# A nanobody against a tick peflin-like protein

A leucine juts from a loop of this target, a greasy side chain set between two aspartates, with an arginine just beyond and glutamate-bearing helices alongside. The target is a peflin-like protein from Rhipicephalus, possibly a single domain of it, and the binder is a 121-residue nanobody. All structures here are computed, and every verdict on binding comes from assessing those models rather than from measurement.

Target sequence: MDSRVVEEFIRRVGQRRTHPPIYLRTAALVLEFCTIRGATDCDDLLNMGCQAIQYWASVFQEFDLDRSGFVSNRGLEAALRECGYPVTGDLLACLCGVYSKDGRVFVDVFVKVCAVVGSVCP

Starting nanobody: QVQLVESGGGLVQAGGSLRLSCAASGFTTTRPVVYWYRQAPGKEREWVAAINTRVGETRYADSVKGRFTISRDNAKNTVYLQMNSLKPEDTAVYYCNVLAIDEYGTPYDYWGQGTQVTVSA

Here is the predicted structure of the unmutated complex.
Amino acid sequence: MDSRVVEEFIRRVGQRRTHPPIYLRTAALVLEFCTIRGATDCDDLLNMGCQAIQYWASVFQEFDLDRSGFVSNRGLEAALRECGYPVTGDLLACLCGVYSKDGRVFVDVFVKVCAVVGSVCP
Amino acid sequence: QVQLVESGGGLVQAGGSLRLSCAASGFTTTRPVVYWYRQAPGKEREWVAAINTRVGETRYADSVKGRFTISRDNAKNTVYLQMNSLKPEDTAVYYCNVLAIDEYGTPYDYWGQGTQVTVSA
């Protein structure tokens, strides 16, 4: 993935006040997700990526009840189910072990998890 | 159109109780979460409580834990805030808030008009 495309994506996401800030690695994973889902050119990739982040961030906010910018491990499970990603107890424990920090999952991490899980689910 | 109407405010003596209601209409395009905020004179608006109306999960600010209870009636599309053991420092305008989704799919905060709660010593 061309780093200039990833940086343009981060810039476009950052222009929208309703989108969370995202890091370079997360942005790259979202664009990979979009490629797997059939994005064919740069404009399509950027638009699809922004729409995905907008959707995932809105689901995240449903479970970030105190608007802290993070959810609990239980909140992560519920949010992934709302996105339609089947998550079992063992998979959830693995995801939390890798991505949760002191029982907290931040919005950038949630977006990363959605991009990874969404890339391997039908 | 989205409408969000608070009711149930009023004047009550310290130690008393009130139940606030937040009735929603036209919210087929919102996330299923309702927040309560309050704003005392000369202070910034502060978060009080929230409920995820799909799953029933709740959260409370430390200042109200054990005294306030948020609940839902999905058949009436209404969220309630039961306020017990009220203190003068609970005096404020109470607002409900939802995450609305516009015609382009963009989420935004939508606020009700507020309802006054006054707790006398």

Numbering runs sequentially along each chain, not by an antibody scheme. Each candidate is built from and compared with the template, the best design up to that point.

## The polar contacts of CDR1 and CDR2

The first candidate carries Tyr35Glu. In CDR1, Tyr35 hydrogen-bonds to the backbone of the target's Gln61 and lies against its protruding Leu65 and nearby Arg67. The candidate is predicted to bind more weakly, and no reliable pose emerges. Glutamate might in principle pair with the arginine, but it probably cannot replace a ring that covers the leucine, and it brings negative charge toward the target's Asp64 and Asp66.

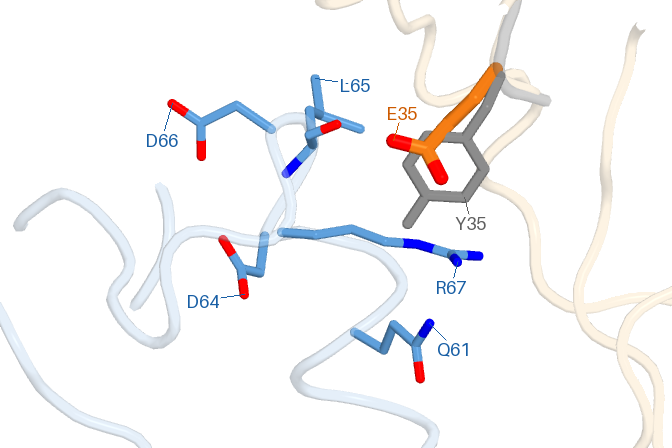
Tyr35Glu overlaid on the template's pose near target Gln61 and Asp64 to Arg67, with the old side chain gray, the new one orange and target residues blue. Dashes in these pictures mark polar contacts in a single prediction; only those that persist from model to model count as bonds in the text.

Next, Tyr35Asp replaces the same ring, while Arg54Tyr replaces a CDR2 arginine that forms salt bridges with the target's Glu62 and Glu82. Predicted binding is weaker, and the complex cannot be modelled with confidence. Losing either the ring or the positive charge could be responsible, and the pair does not tell them apart.

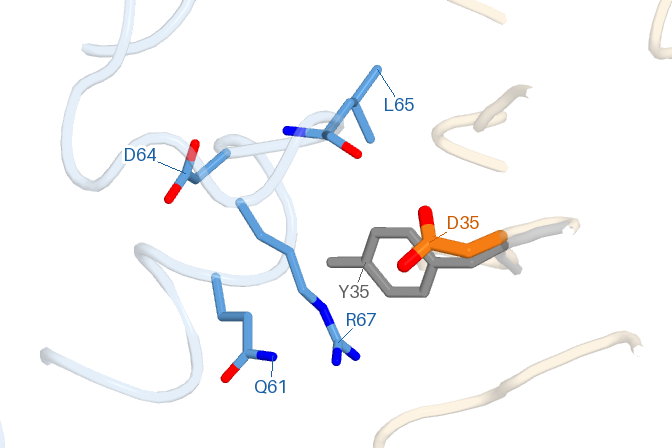
Tyr35Asp overlaid on the template's pose beside target Gln61, Asp64, Leu65 and Arg67.

Asn52Leu changes a CDR2 residue that hydrogen-bonds to both the backbone and the side chain of the target's Glu62. This candidate is expected to bind more weakly and has no dependable pose. Leucine is similar in size but its side chain cannot hydrogen-bond, so it likely leaves the glutamate's polar groups covered and unpartnered.

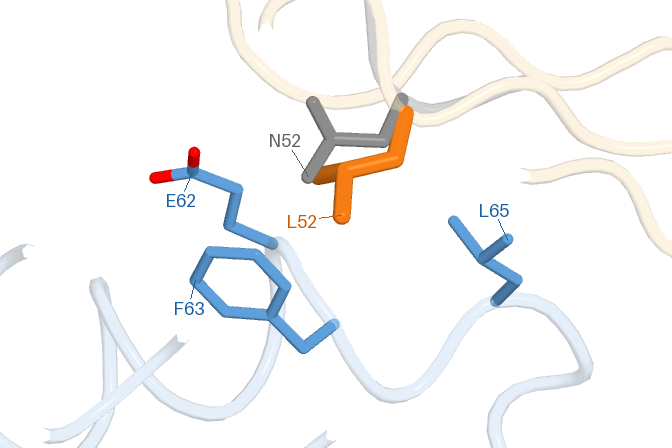
Asn52Leu overlaid on the template's pose near target Glu62, Phe63 and Leu65.

Arg54Pro tests the arginine that bridges the target's Glu62 and Glu82, this time on its own. The prediction is for weaker binding, with the nanobody's placement uncertain. Both replacements at this position remove the charge facing two acids, a plausible common cause, although proline may also distort the loop.

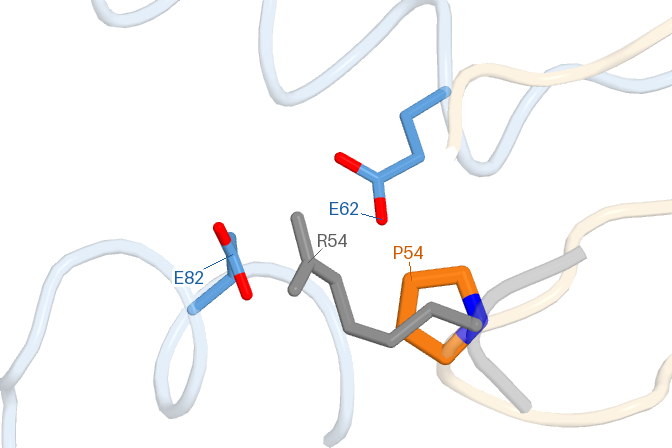
Arg54Pro overlaid on the template's pose opposite target Glu62 and Glu82.

## CDR2 around the target's Leu65

Arg59Met alters a CDR2 residue that rests against the target's Leu65 without forming a salt bridge. The candidate is predicted to bind more tightly and becomes the template. Met59 touches both Leu65 and Asp66, and the nanobody's framework Trp47 now packs against Leu65 and hydrogen-bonds to its backbone. Elsewhere, binder Arg31 loses its salt bridge to target Glu82, and binder Pro107 leaves target Gln54. A flexible, uncharged side chain probably makes a better neighbour for the leucine.

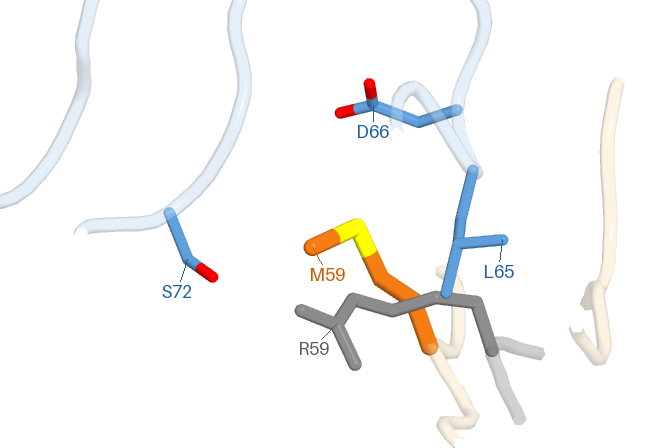
Arg59Met beside target Leu65, Asp66 and Ser72.

Two positions away, Glu57Met replaces an acid that lies on the target's Leu65 and hydrogen-bonds to its Ser72. Tighter binding is predicted, so this substitution is also carried forward. Met57 gives up the hydrogen bond but keeps Leu65 and reaches the target's Arg74 and Gly75. The nanobody's Val55, Ile101 and Pro107 gain contacts with target Phe63, Ser58 and Gln61, respectively. Extending the nonpolar cover over the leucine seems to be worth more than the lost polar contact.

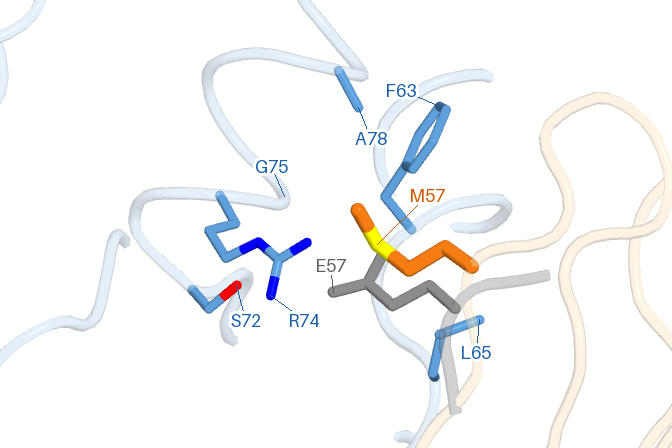
Glu57Met among target Phe63, Leu65, Ser72, Arg74, Gly75 and Ala78.

## CDR1 and CDR3 along the helix and loop

Val33Pro changes a CDR1 residue that sits against the target's Glu62. The model predicts much weaker binding. Pro33 touches Glu62 and Leu65, and the nanobody's Tyr35 gains hydrogen bonds to the target loop, but its Trp47 loses its hold on both Leu65 and Asp66. Proline's constrained backbone may shift how the loop is seated, at a cost the new contacts do not repay.

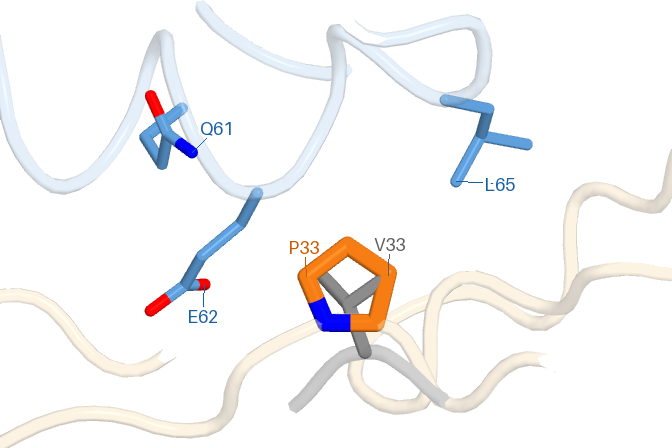
Val33Pro next to target Gln61, Glu62 and Leu65.

In CDR3, Asp109Lys reverses the charge of a residue that forms a salt bridge with the target's Arg67. The candidate is predicted to bind far more weakly, and no trustworthy pose is found. The likely reason is that an attraction becomes a repulsion between two positive side chains.

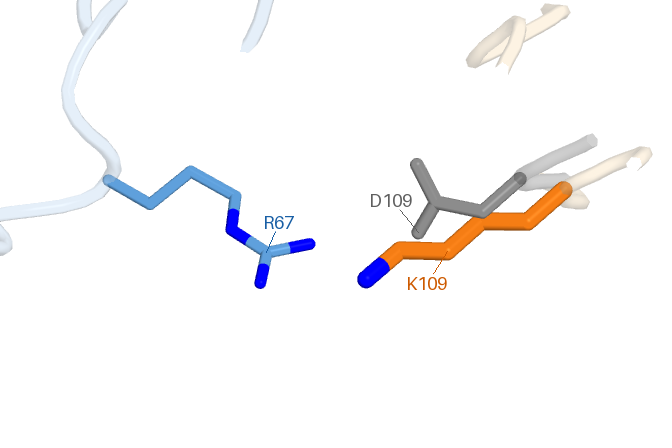
Asp109Lys and target Arg67.

Gly105Asn adds a side chain where CDR3 only grazes the target's Gln54 and Ser58. Predicted binding tightens, and this candidate takes over as the template. Asn105 lies against the target's Gln54, Tyr55 and Ser58, with a backbone hydrogen bond to Gln54 and another hydrogen bond to Ser58. A small amide appears well suited to filling the space beside this polar stretch of helix.

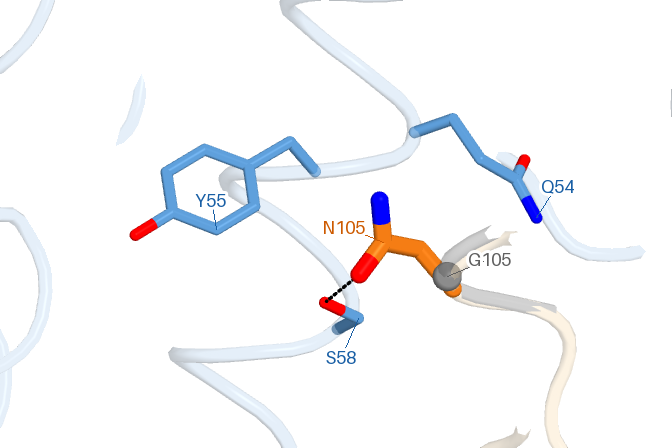
Gly105Asn against target Gln54, Tyr55 and Ser58.

The next candidate combines Tyr35Glu with Met59Arg. In the template, Tyr35 rests on the target's Leu65 and Arg67, and Met59 on its Leu65 and Asp66. Binding is expected to be far weaker, and the pose is unresolved. Both substitutions put charge beside the leucine, and each residue was the less favored option when compared singly, so both may contribute.

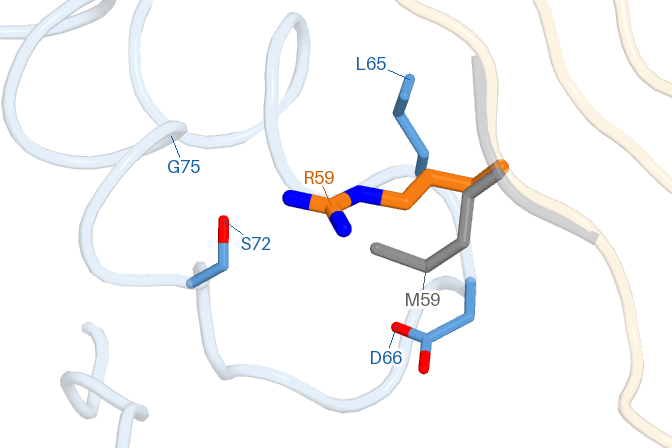
Met59Arg overlaid on the template's pose near target Leu65, Asp66, Ser72 and Gly75.

Asn97Tyr enlarges a CDR3 residue that hydrogen-bonds to the target's Arg67. Here the prediction is for much weaker binding. Tyr97 still hydrogen-bonds to the arginine and also packs against it, and the nanobody's Tyr37 adds a further hydrogen bond. However, binder Asp109 loses its salt bridge to Arg67, and binder Leu99 parts from target Gln61. The bulky ring probably crowds out the charge pair, which fits the result for Asp109Lys.

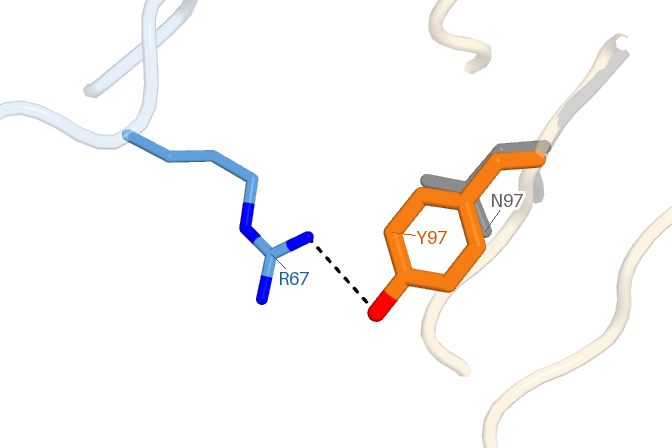
Asn97Tyr beside target Arg67.

## The edges of the interface

Met59Arg is now paired with Glu103Tyr. Met59 touches the target's Leu65 and Asp66, while Glu103 in CDR3 has no lasting target contact. The pair is predicted to bind far more weakly. Arg59 keeps both contacts and even forms a salt bridge with Asp66, Tyr103 stays clear of the target, and binder Asn105 loses its backbone hydrogen bond to target Gln54. The result agrees with the earlier preference for methionine, but Tyr103 may also disturb CDR3, and the contacts do not fully explain so large a drop.

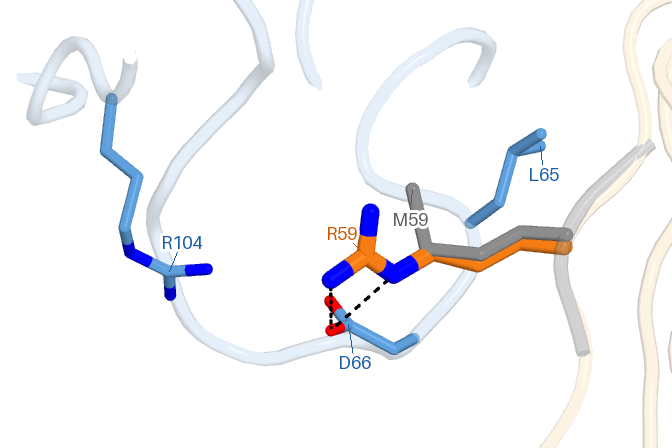
Met59Arg with target Leu65, Asp66 and Arg104.

Asn105Ile and Thr106Val make neighbouring CDR3 positions nonpolar. Asn105 engages the target's Gln54, Tyr55 and Ser58, whereas Thr106 just brushes Gln54. Modelled binding weakens. Both new residues lie against the target's Thr18 instead, and binder Arg31 gains a hydrogen bond to the backbone of target Ser58. Losing the asparagine's grip on the helix is a likely cost, though the two substitutions are not separated.

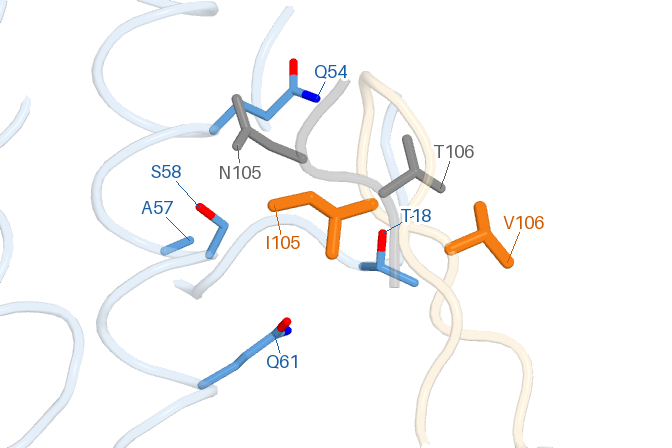
Asn105Ile and Thr106Val near target Thr18, Gln54, Ala57, Ser58 and Gln61, with the template overlaid on the new pose.

Pro32Leu and Pro107Ser replace two prolines. In this template, Pro32 in CDR1 has no persistent target contact, and Pro107 in CDR3 lies on the target's Thr18 and Gln61. The candidate is predicted to bind more tightly, and both substitutions enter the template. Ser107 hydrogen-bonds to Gln61, the nanobody's Tyr37 gains a hydrogen bond to target Arg67, and Leu32 makes no regular contact. Either the new polar contacts or altered loop flexibility could be helping.

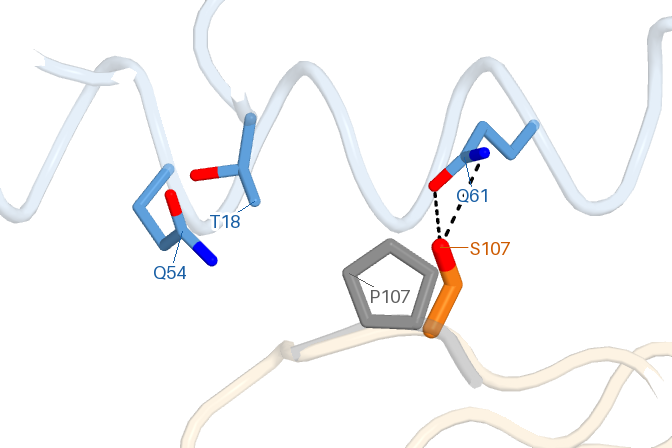
Pro107Ser near target Thr18, Gln54 and Gln61.

Ser107Pro reverses one of those substitutions, removing the serine that hydrogen-bonds to the target's Gln61. Predicted binding is about the same, and the template keeps Ser107. Proline again lies on Thr18 and Gln61, while binder Asn105 loses touch with target Ser58. Since either residue serves here, the preceding gain may owe more to Leu32, perhaps through the shape of CDR1, though its contacts offer no explanation.

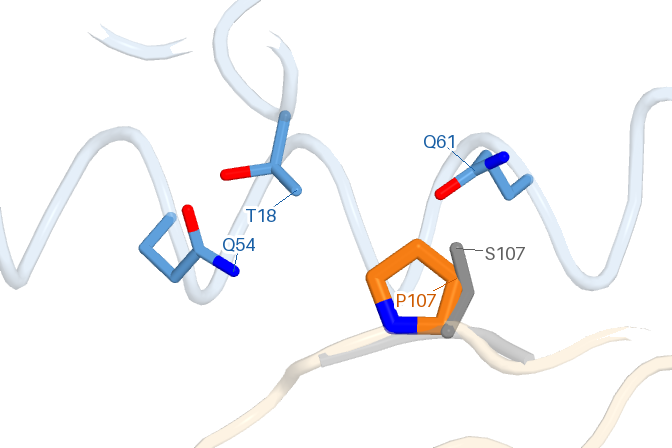
Ser107Pro near target Thr18, Gln54 and Gln61.

Arg31Trp replaces a CDR1 arginine that hydrogen-bonds to the target's Ser58 and both packs and forms a salt bridge with its Glu62. The candidate is expected to bind more weakly. Trp31 finds no stable contact. The nanobody's Leu32, Val33 and Asn52 pick up contacts, but its Met57 leaves target Leu65, and its Ile101 leaves Ser58 and Glu62. A neutral ring seems a poor substitute for a positive charge at this acidic spot.

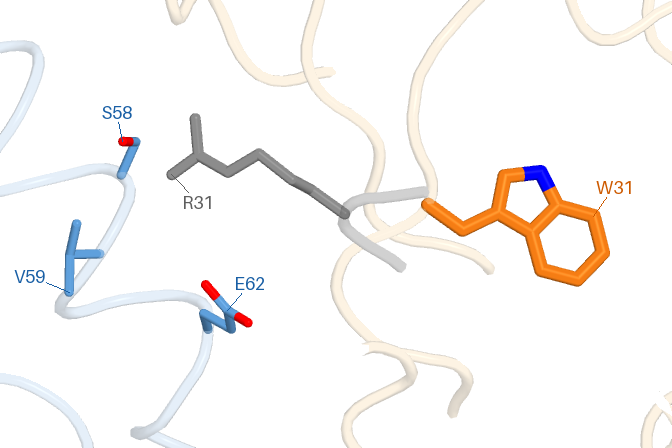
Arg31Trp near target Ser58, Val59 and Glu62.

## What the target asks of a binder

The best design overall carries Pro32Leu, Glu57Met, Arg59Met, Gly105Asn and Pro107Ser. It is predicted to bind much more tightly than the starting nanobody, and its interface is modelled with confidence.

Final nanobody: QVQLVESGGGLVQAGGSLRLSCAASGFTTTRLVVYWYRQAPGKEREWVAAINTRVGMTMYADSVKGRFTISRDNAKNTVYLQMNSLKPEDTAVYYCNVLAIDEYNTSYDYWGQGTQVTVSA

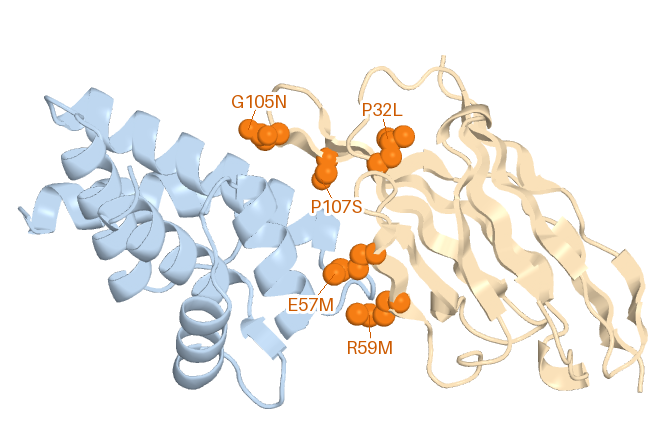
The final complex, with the target pale blue, the nanobody pale orange and the side chains that differ from the start as orange spheres.

The predictions favor uncharged cover for the target's Leu65, supplied by the binder's Tyr35, Trp47, Ala50, Met57 and Met59. Around that patch they favor matched charges and hydrogen bonds. The target's Glu62 takes binder Arg31, Asn52 and Arg54, with Arg54 also reaching Glu82. Its Arg67 takes binder Asp109, supported by a compact Asn97 and by Tyr35 and Tyr37. The helix at target Gln54 to Ser58 suits a small polar residue such as binder Asn105, while binder position 107 accepts serine or proline.

The models disfavor charges at binder positions 35, 57 and 59, the loss of either arginine facing Glu62, a nonpolar residue at 52, proline at 33, a bulky ring at 97 and a positive charge at 109. A new contact is not enough by itself to improve predicted binding, especially when it comes at the expense of the packing around the target's Leu65 or the salt bridge to its Arg67.